A minibinder for a SnoaL-like protein

The target is a SnoaL-like domain-containing protein from leotiomyceta.

Target sequence: MSHSQAIHRFVEFINSADATIGNEFIHESAEFHVPFDEKPLKGVSGYLEMLGMMRAAFPDIQWSVEQIITEGDKVVLRSKTRGTQTGPFMGFAPSGKGFEIVGMNLFTFANGKIVKEQGLPDLFGILVQIGAVKIPL

Starting binder: MEIPLTEESIRLILKVLYPELVFYDSEFRREIIRKYAEQVEKNPELRETFESLLRFVIERRRRRR

Predicted structure:
């Protein structure tokens, strides 16, 4: 499985939350960095915990691949994410509003498996679009 | 009791919202944090937003210690 094929499979994994898909290409101790935690999430189960939080707020959330760039053991995924807020998110009440953001994530591979992911999520973009960030100016 | 909105806690929330801040010049970064602290003090709705975010982040980090 090429690194590019693994990233397409990763998007299938996060869109399904199916651990058996993730187990094919994610190292047991893979580190997934998220902005609200000091320590990275670990492995498939750690990532699924974060997905559970997202799906509780946005049950229809979906990711799509826009671009994949590969160099050695590194892969950059440019993705699009969309969802509708029907549950609480980060302490904000359900809004019924949708969002659409672009994400950029850097994946590191070792021995054909993902061992690290770090990204620049557009969390502010989500919060603005669902109305959680308001400026009464 | 409320968690206080100090400059340090505002810095934490801004790093969560804008993780790219670490790539900016340190003087520019400090200016951004200071301006947001001023806006939070002057704007009750923004203060409520930052308090909610801070509460969420602190609670999540406690659970994951």
């Amino acid at each position: 499985m090429s690194h590019s094929q693994a990233i397409h499979r990763f998007v299938e994994f996060i869109n399904s939350a199916d651990a058996t898909i993730g187990n094919e290409f994610i190292h047991e101790s893979a580190e997934f960095h998220v902005p609200f935690d000091e320590k990275p999430l670990k492995g498939v189960s750690g990532y699924l915990e974060m997905l559970g939080m997202m799906r509780a707020a946005f049950p229809d959330i979906q990711w799509s691949v826009e671009q994949i760039i590969t160099e050695g053991d590194k892969v950059v995924l440019r993705s699009k994410t969309r969802g509708t807020q029907t549950g609480p998110f980060m302490g904000f009440a359900p809004s019924g509003k949708g969002f659409e953001i672009v994400g950029m994530n850097l994946f590191t591979f070792a021995n054909g498996k993902i061992v690290k992911e770090q990204g620049l999520p557009d969390l502010f973009g989500i919060l603005v679009q669902i109305g959680a960030v308001k400026i009464p100016l | 009791m409320e968690i206080p909105l100090t400059e340090e806690s505002i810095r934490l929330i801004l790093k969560v919202l804008y993780p790219e801040l670490v790539f900016y010049d340190s003087e520019f970064r400090r200016e951004i944090i200071r301006k947001y602290a001023e806006q939070v003090e002057k704007n009750p709705e923004l203060r409520e937003t930052f308090e909610s975010l801070l509460r969420f982040v602190i609670e999540r980090r406690r659970r994951r210690r």

Every structure and binding effect here is a prediction, made by scoring modelled interfaces, and none is measured.

1. We swap the binder's Phe56 to Val, in helix 4, and the variant underperforms in silico. Neither it nor the starting design settles into a reliable position on the target, so contacts cannot explain the difference. The start remains the incumbent, the best design so far, on which each step builds.

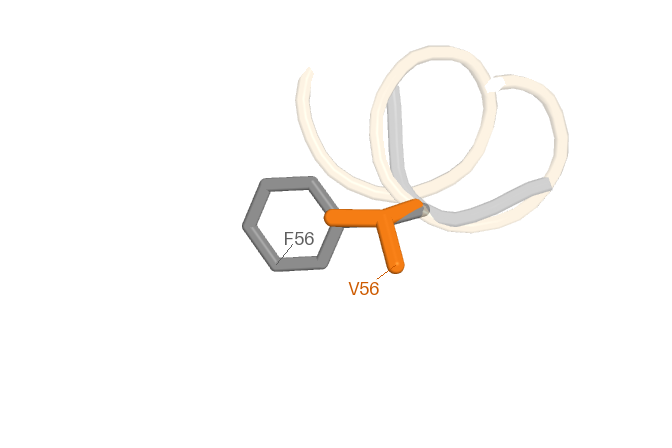
Phe56 to Val, with the old binder laid onto the new pose and no target residue close enough to draw; close-ups show old side chains in gray, new ones in orange and target residues in blue. These views use one predicted model apiece and draw its polar contacts as dashes; the text counts only contacts that most of the models share.

2. Two swaps come together, Tyr18 to Pro in a loop and Leu53 to Ile in helix 4, and predicted binding is reduced. The placement is still uncertain, so we have no contacts to read and cannot tell which swap matters. Both are dropped.

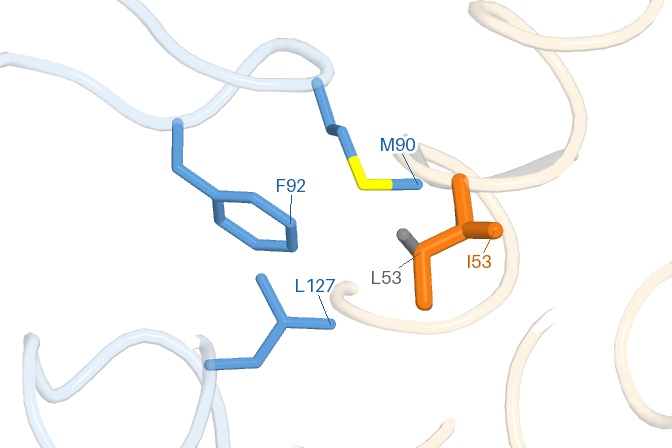
Leu53 to Ile, with the target's Met90, Phe92 and Leu127.

3. Tyr18 to Phe is predicted to stabilize the complex. A well-defined pose now appears, with the binder's Phe18 against Phe124 on a target helix. The swap removes only a hydroxyl, which suggests that this greasy surface prefers a ring with no polar group to bury. This variant becomes the incumbent.

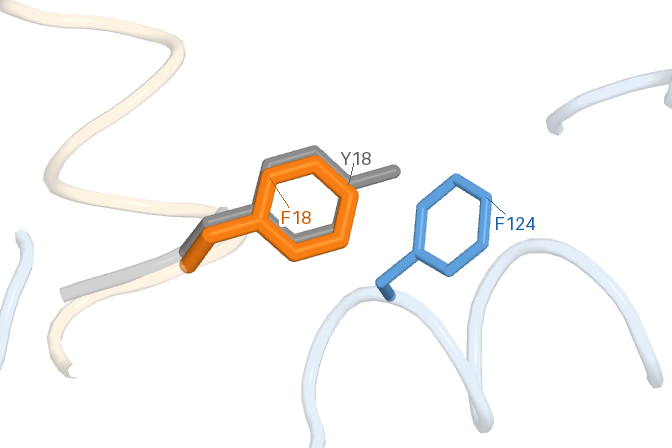
Tyr18 to Phe, with the target's Phe124.

4. With Val16 to Leu in helix 1, plus Arg60 to Val and Arg61 to Tyr in helix 4, the design is predicted to bind far worse. In the incumbent, Val16 and Arg60 lean on the target's Phe36, and Arg60 forms salt bridges with the target's Asp37 and Glu49. Arg61 lies along the target's Glu38 and hydrogen-bonds to the backbone of its Phe36. The variant has no dependable pose. Removing positive charge beside an acidic loop may contribute, but the swaps cannot be separated, and we keep none.

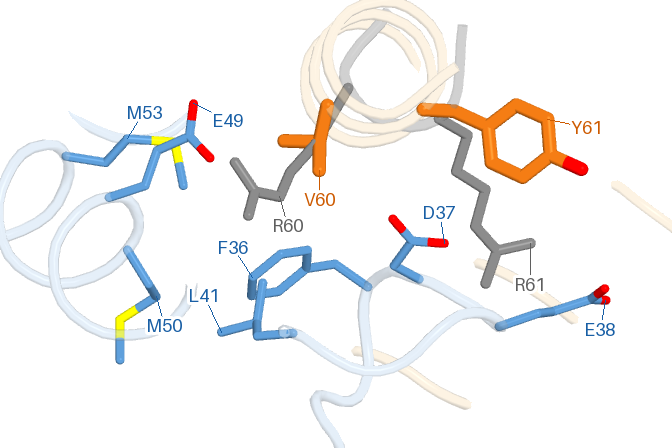
Arg60 to Val and Arg61 to Tyr, with target residues including Phe36, Asp37, Glu38 and Glu49.

5. Leu17 to Met, in helix 1, leaves predicted binding essentially unchanged. The leucine only grazes the target's Phe124 and Leu127, while the longer, flexible methionine rests against both. That fuller contact brings no clear benefit, so Leu17 stays.

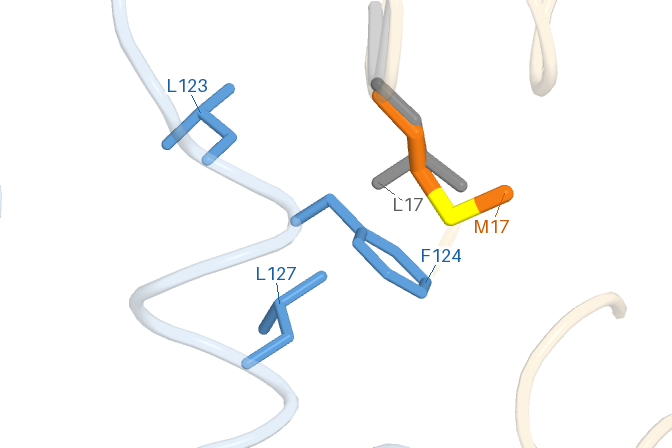
Leu17 to Met, with the target's Leu123, Phe124 and Leu127.

6. This step makes three swaps in helix 4, Ser52 to Asn, Phe56 to Leu and Arg60 to Met, and the result is far inferior by the score. The incumbent's Ser52 meets the target's Phe92, and its Phe56 sits among the target's Phe36, Met53 and Met90. The variant gives up that ring along with Arg60's salt bridges, and its placement becomes unreliable. Either loss could matter, as could the asparagine. The incumbent stands.

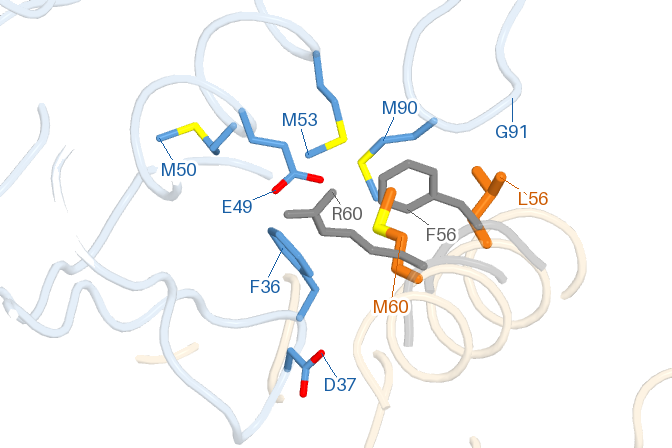
Arg60 to Met and Phe56 to Leu, with target residues including Phe36, Asp37, Glu49, Met53 and Met90.

7. When we swap Leu17 to Tyr, predicted binding is reduced. The light touch on the target's Phe124 and Leu127 gives way to an uncertain pose. Since methionine is tolerated here, the likely difficulty is the rigid ring or its polar hydroxyl. We keep the leucine.

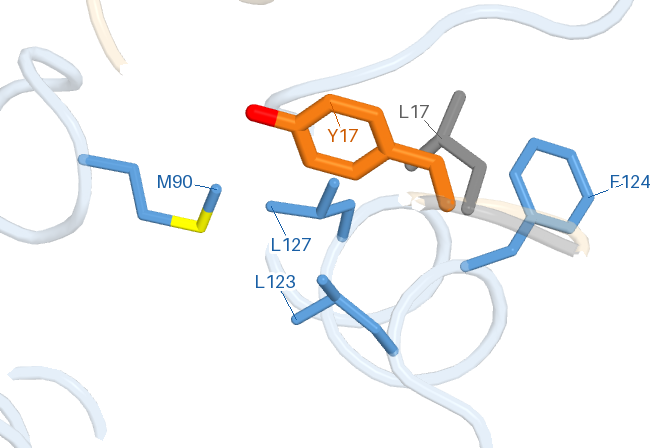
Leu17 to Tyr, with the target's Met90, Leu123, Phe124 and Leu127.

8. Pro19 to Met in helix 2, paired with Thr49 to Trp in helix 4, is predicted to destabilize the complex greatly. Pro19 normally contacts the target's Leu120, while Thr49 tucks against the target's Phe92 and hydrogen-bonds to the backbone of its Ala132. The variant finds no clear position. Tryptophan may be too large for that spot, or the proline's rigidity may be missed. Neither swap is kept.

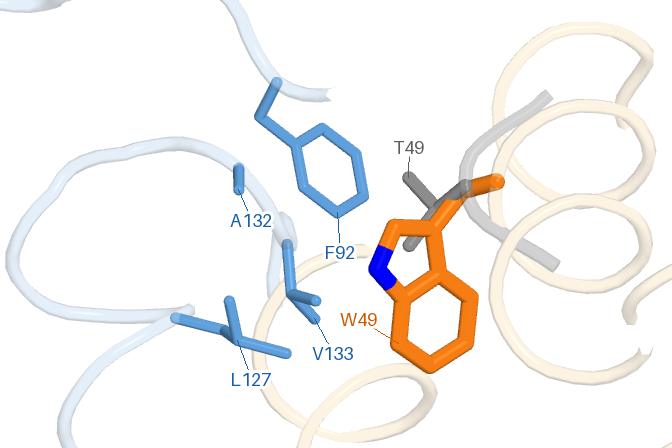
Thr49 to Trp, with the variant laid onto the earlier design's pose beside the target's Phe92, Leu127, Ala132 and Val133.

9. Now Arg61 to Phe comes alone, and it underperforms in silico. A phenyl side chain cannot reproduce the arginine's hydrogen bond to the backbone of the target's Phe36, and it offers no charge to the target's Glu38. The pose becomes doubtful, perhaps because a stiff, nonpolar ring fits this acidic loop poorly. Arg61 stays.

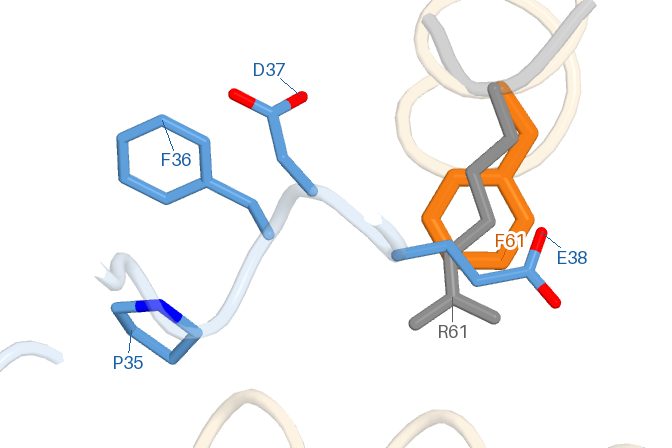
Arg61 to Phe, with the target's Pro35, Phe36, Asp37 and Glu38.

10. For Phe56 to Ile, predicted binding is sharply reduced. The ring that spans the target's Phe36, Met53 and Met90 is gone, and so is any well-defined pose. Isoleucine is hydrophobic too, so greasiness alone seems insufficient. Like the valine of step 1, it is shorter and branches near the backbone, and probably cannot fill the same space. We discard it.

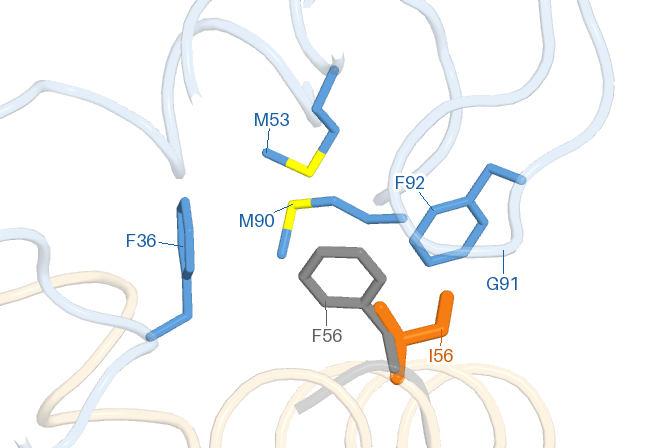
Phe56 to Ile, with the variant laid onto the earlier design's pose beside the target's Phe36, Met53, Met90, Gly91 and Phe92.

11. We combine Tyr36 to Phe in the binder's helix 3 with Thr49 to Ser and Phe56 to Trp, and the variant outperforms the incumbent in silico by a wide margin. Binder position 36 has no steady contact before or after. Ser49 preserves the contact with the target's Phe92 and the hydrogen bond to its Ala132 backbone. Trp56 keeps the target's Phe36, Met53 and Met90 as neighbours and also reaches its Gly91. Elsewhere, the binder's Pro19 gains the target's Pro35, Asn43 gains its Pro136, and Arg61 forms a salt bridge with its Glu38. The larger ring is a plausible contributor, but its effect is not isolated. All three swaps carry forward.

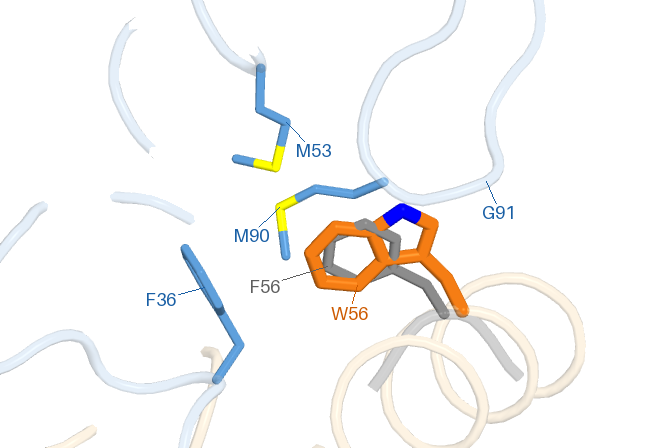
Phe56 to Trp, with the target's Phe36, Met53, Met90 and Gly91.

12. Lys15 to Ser, in helix 1, makes no real difference to predicted binding. Both side chains merely brush the target's Pro35, so this position seems peripheral. The salt bridge from the binder's Arg61 to the target's Glu38 also disappears, at no evident cost. Lys15 is retained.

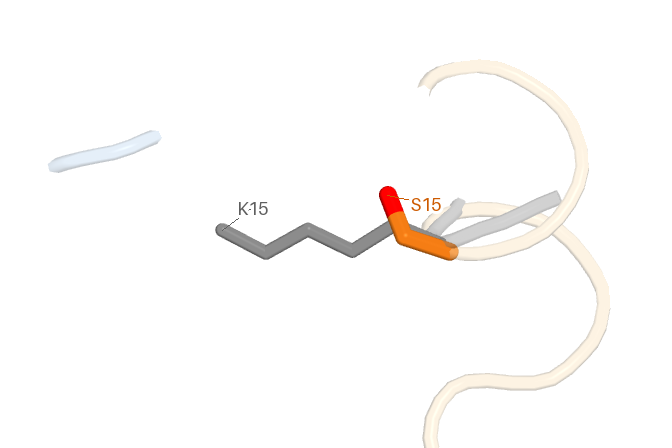
Lys15 to Ser, with no target residue close enough to draw.

13. Leu46 to Phe, Ser49 to Asp and Leu53 to Val, all in helix 4, give a design predicted to bind worse. Position 46 still meets the target's Pro136. Asp49 shifts to the target's Val133, losing Phe92 and the Ala132 backbone hydrogen bond, while the shorter Val53 holds the target's Phe92 but loses Met90. The binder's Asn43 also leaves the target's Pro136, and Trp56 leaves its Gly91. In exchange, the binder's Phe50 reaches the target's Phe124 and Val133, and Ser52 hydrogen-bonds to its Gly91 backbone. A negative charge on this nonpolar patch may be part of the cost, though no swap is tested alone. The incumbent stands.

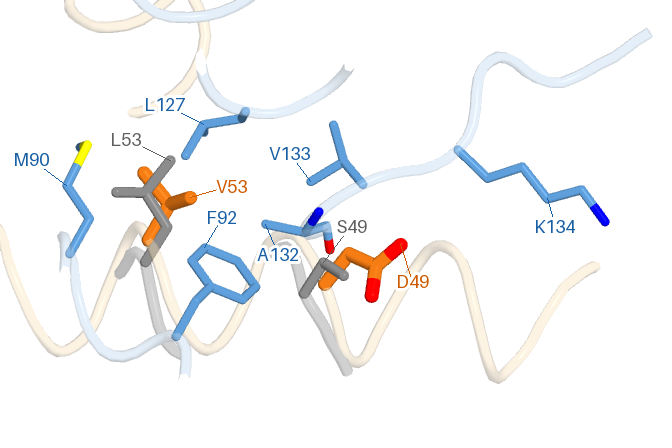
Ser49 to Asp and Leu53 to Val, with target residues including Met90, Phe92, Ala132 and Val133.

14. Swapping Arg61 to Met leaves the design about level by the score. Methionine only skims the target's Phe36 and Glu38, with no hydrogen bond or salt bridge, and the binder's Arg60 loses its close packing against the target's Asp37. So the charge at position 61 looks dispensable here. Flexibility may explain why methionine is tolerated where phenylalanine, in an earlier background, is not. We stay with arginine.

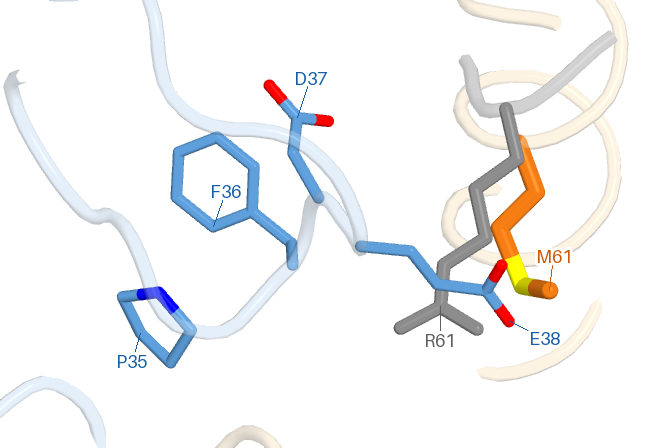
Arg61 to Met, with the target's Pro35, Phe36, Asp37 and Glu38.

15. With Gln39 to Leu, in helix 3, predicted binding is improved. Both residues make only glancing contact with the target's Pro136, so the contacts do not explain the gain. Leucine might suit that nonpolar neighbour or steady the binder's own helix. It joins the incumbent.

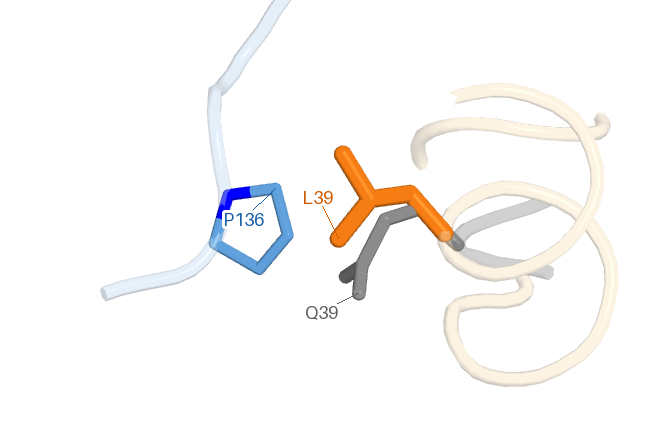
Gln39 to Leu, with the target's Pro136.

16. Ser52 to Thr and Val57 to Ile, both in helix 4, make a design that is superior by the score. Thr52, with its extra methyl group, adds the target's Gly91 to the existing contact with Phe92. Ile57 has no steady partner, where valine grazed the target's Phe36. The binder's Leu53 gains the target's Leu127, while Trp56 loses its Gly91 and Arg60 packs less closely against its Asp37. A snugger fit around the target's Phe92 may help, but the credit belongs to the pair, and both carry forward.

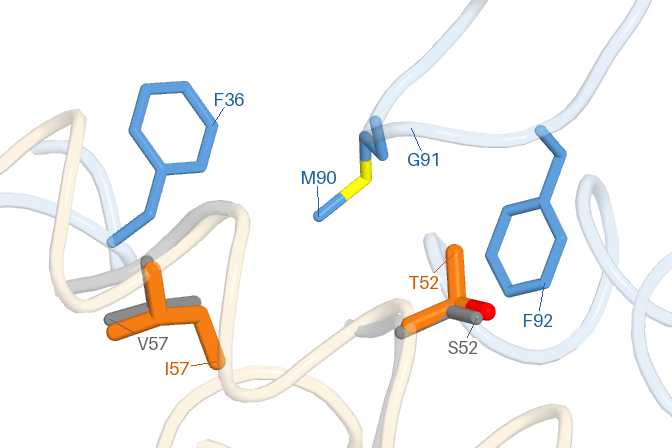
Ser52 to Thr and Val57 to Ile, with the target's Phe36, Met90, Gly91 and Phe92.

17. We swap Phe18 to Met, Arg60 to Tyr and, in the terminal loop, Arg65 to Asn, and predicted binding is about unchanged. Met18 still covers the target's Phe124. Tyr60 lies against the target's Phe36 and Asp37, replacing the salt bridge to Asp37 with a hydrogen bond. Asn65 brushes the target's Lys39, where arginine had no steady partner. The binder's Phe36 and Ser49 gain the target's Phe124 and Val133, respectively, while Leu53 loses its Leu127. These look like workable substitutes, although gains and losses could be cancelling. The incumbent stays.

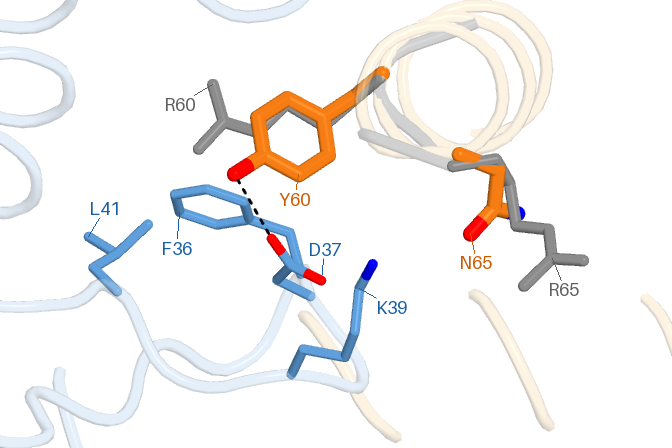
Arg60 to Tyr and Arg65 to Asn, with the target's Phe36, Asp37, Lys39 and Leu41.

18. Phe18 to Met, this time with Pro19 to Gly, is predicted to bind far worse. Position 18 loses the target's Phe124, and position 19 loses its Pro35 and Leu120. The binder's Glu20 and Phe23 also let go of Leu120, although Val16 picks up Pro35. Because Met18 holds its contact in step 17, suspicion falls on the glycine, which may loosen the start of helix 2. That remains an inference, since the accompanying swaps differ. We keep neither.

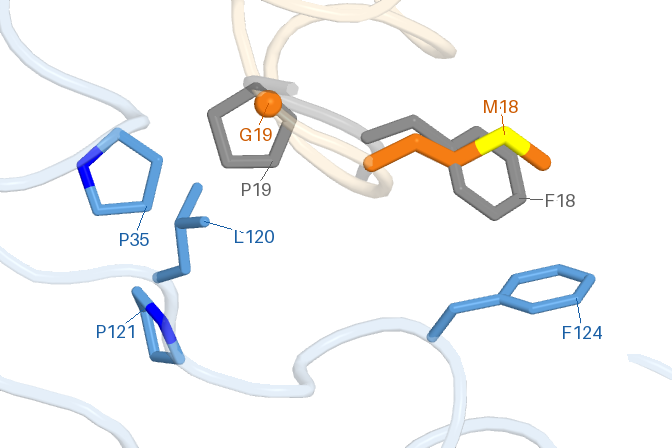
Pro19 to Gly and Phe18 to Met, with the target's Pro35, Leu120, Pro121 and Phe124.

19. Trp56 to Ser is predicted to destabilize the complex. The small, polar serine retains the target's Met90 but loses its Phe36 and Met53, probably leaving the hydrophobic site underfilled. The binder's Val16, Leu17 and Ile57 make new contacts with the target's Pro35, Leu123 and Phe36, respectively, but these apparently fail to compensate. Trp56 stays.

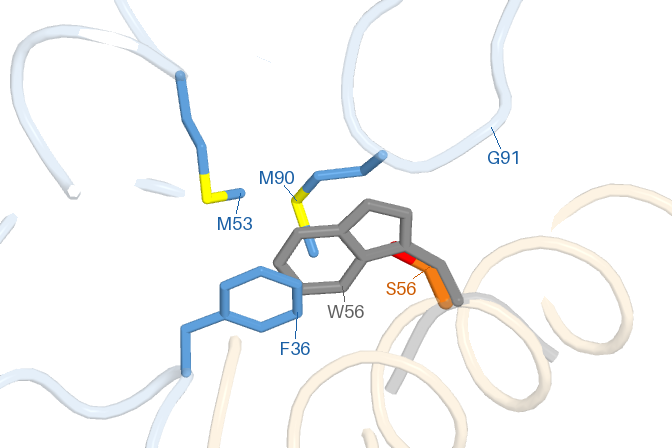
Trp56 to Ser, with the target's Phe36, Met53, Met90 and Gly91.

The best design overall is the incumbent from step 16. It carries Tyr18 to Phe, Tyr36 to Phe, Gln39 to Leu, Thr49 to Ser, Ser52 to Thr, Phe56 to Trp and Val57 to Ile. It is predicted to bind far better than the start, and its interface is modelled with confidence.

Final binder: MEIPLTEESIRLILKVLFPELVFYDSEFRREIIRKFAELVEKNPELRESFETLLRWIIERRRRRR

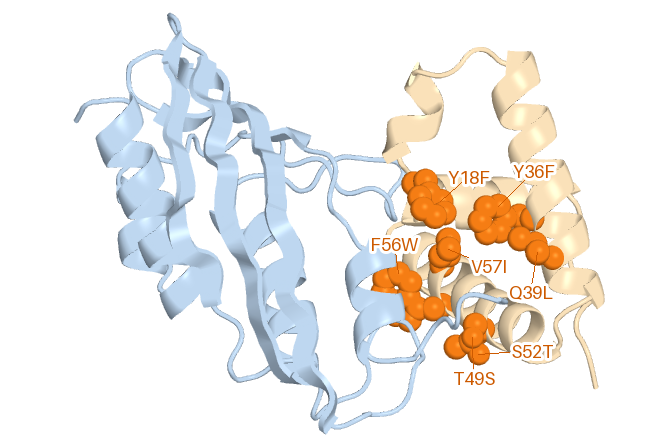
The whole final complex, with the target in pale blue, the binder in pale orange and the side chains that differ from the start as orange spheres.

So what does this target want? The predictions favor a largely hydrophobic face with a polar edge. On binder helix 4, they favor a large aromatic at position 56, against the target's Phe36, Met53 and Met90. Beside it, Leu53 covers the target's Met90, Phe92 and Leu127. Small hydroxyl-bearing residues at binder positions 49 and 52 meet the target's Phe92, with 49 also hydrogen-bonding to its Ala132 backbone.

At a second patch, they favor Phe over Tyr at binder position 18 and Leu or Met at 17, both facing the target's Phe124. The binder's Pro19, Glu20 and Phe23 gather around the target's Leu120. At the margin, Leu is preferred to Gln at binder position 39, for reasons that are unclear.

Along the polar edge, the binder's Arg60, Arg61 and Arg64 pair with the target's Asp37 and Glu38. Individual charges appear negotiable, since Met at 61 is tolerated, as is Tyr at 60 alongside other swaps.

The predictions argue against Val, Ile or Ser at binder position 56, Tyr at 17 and Phe at 61. More tentatively, because these swaps come only in combinations, they disfavor replacing Pro19, putting bulk or negative charge at 49, using Val or Ile at 53, and leaving position 60 with no polar group.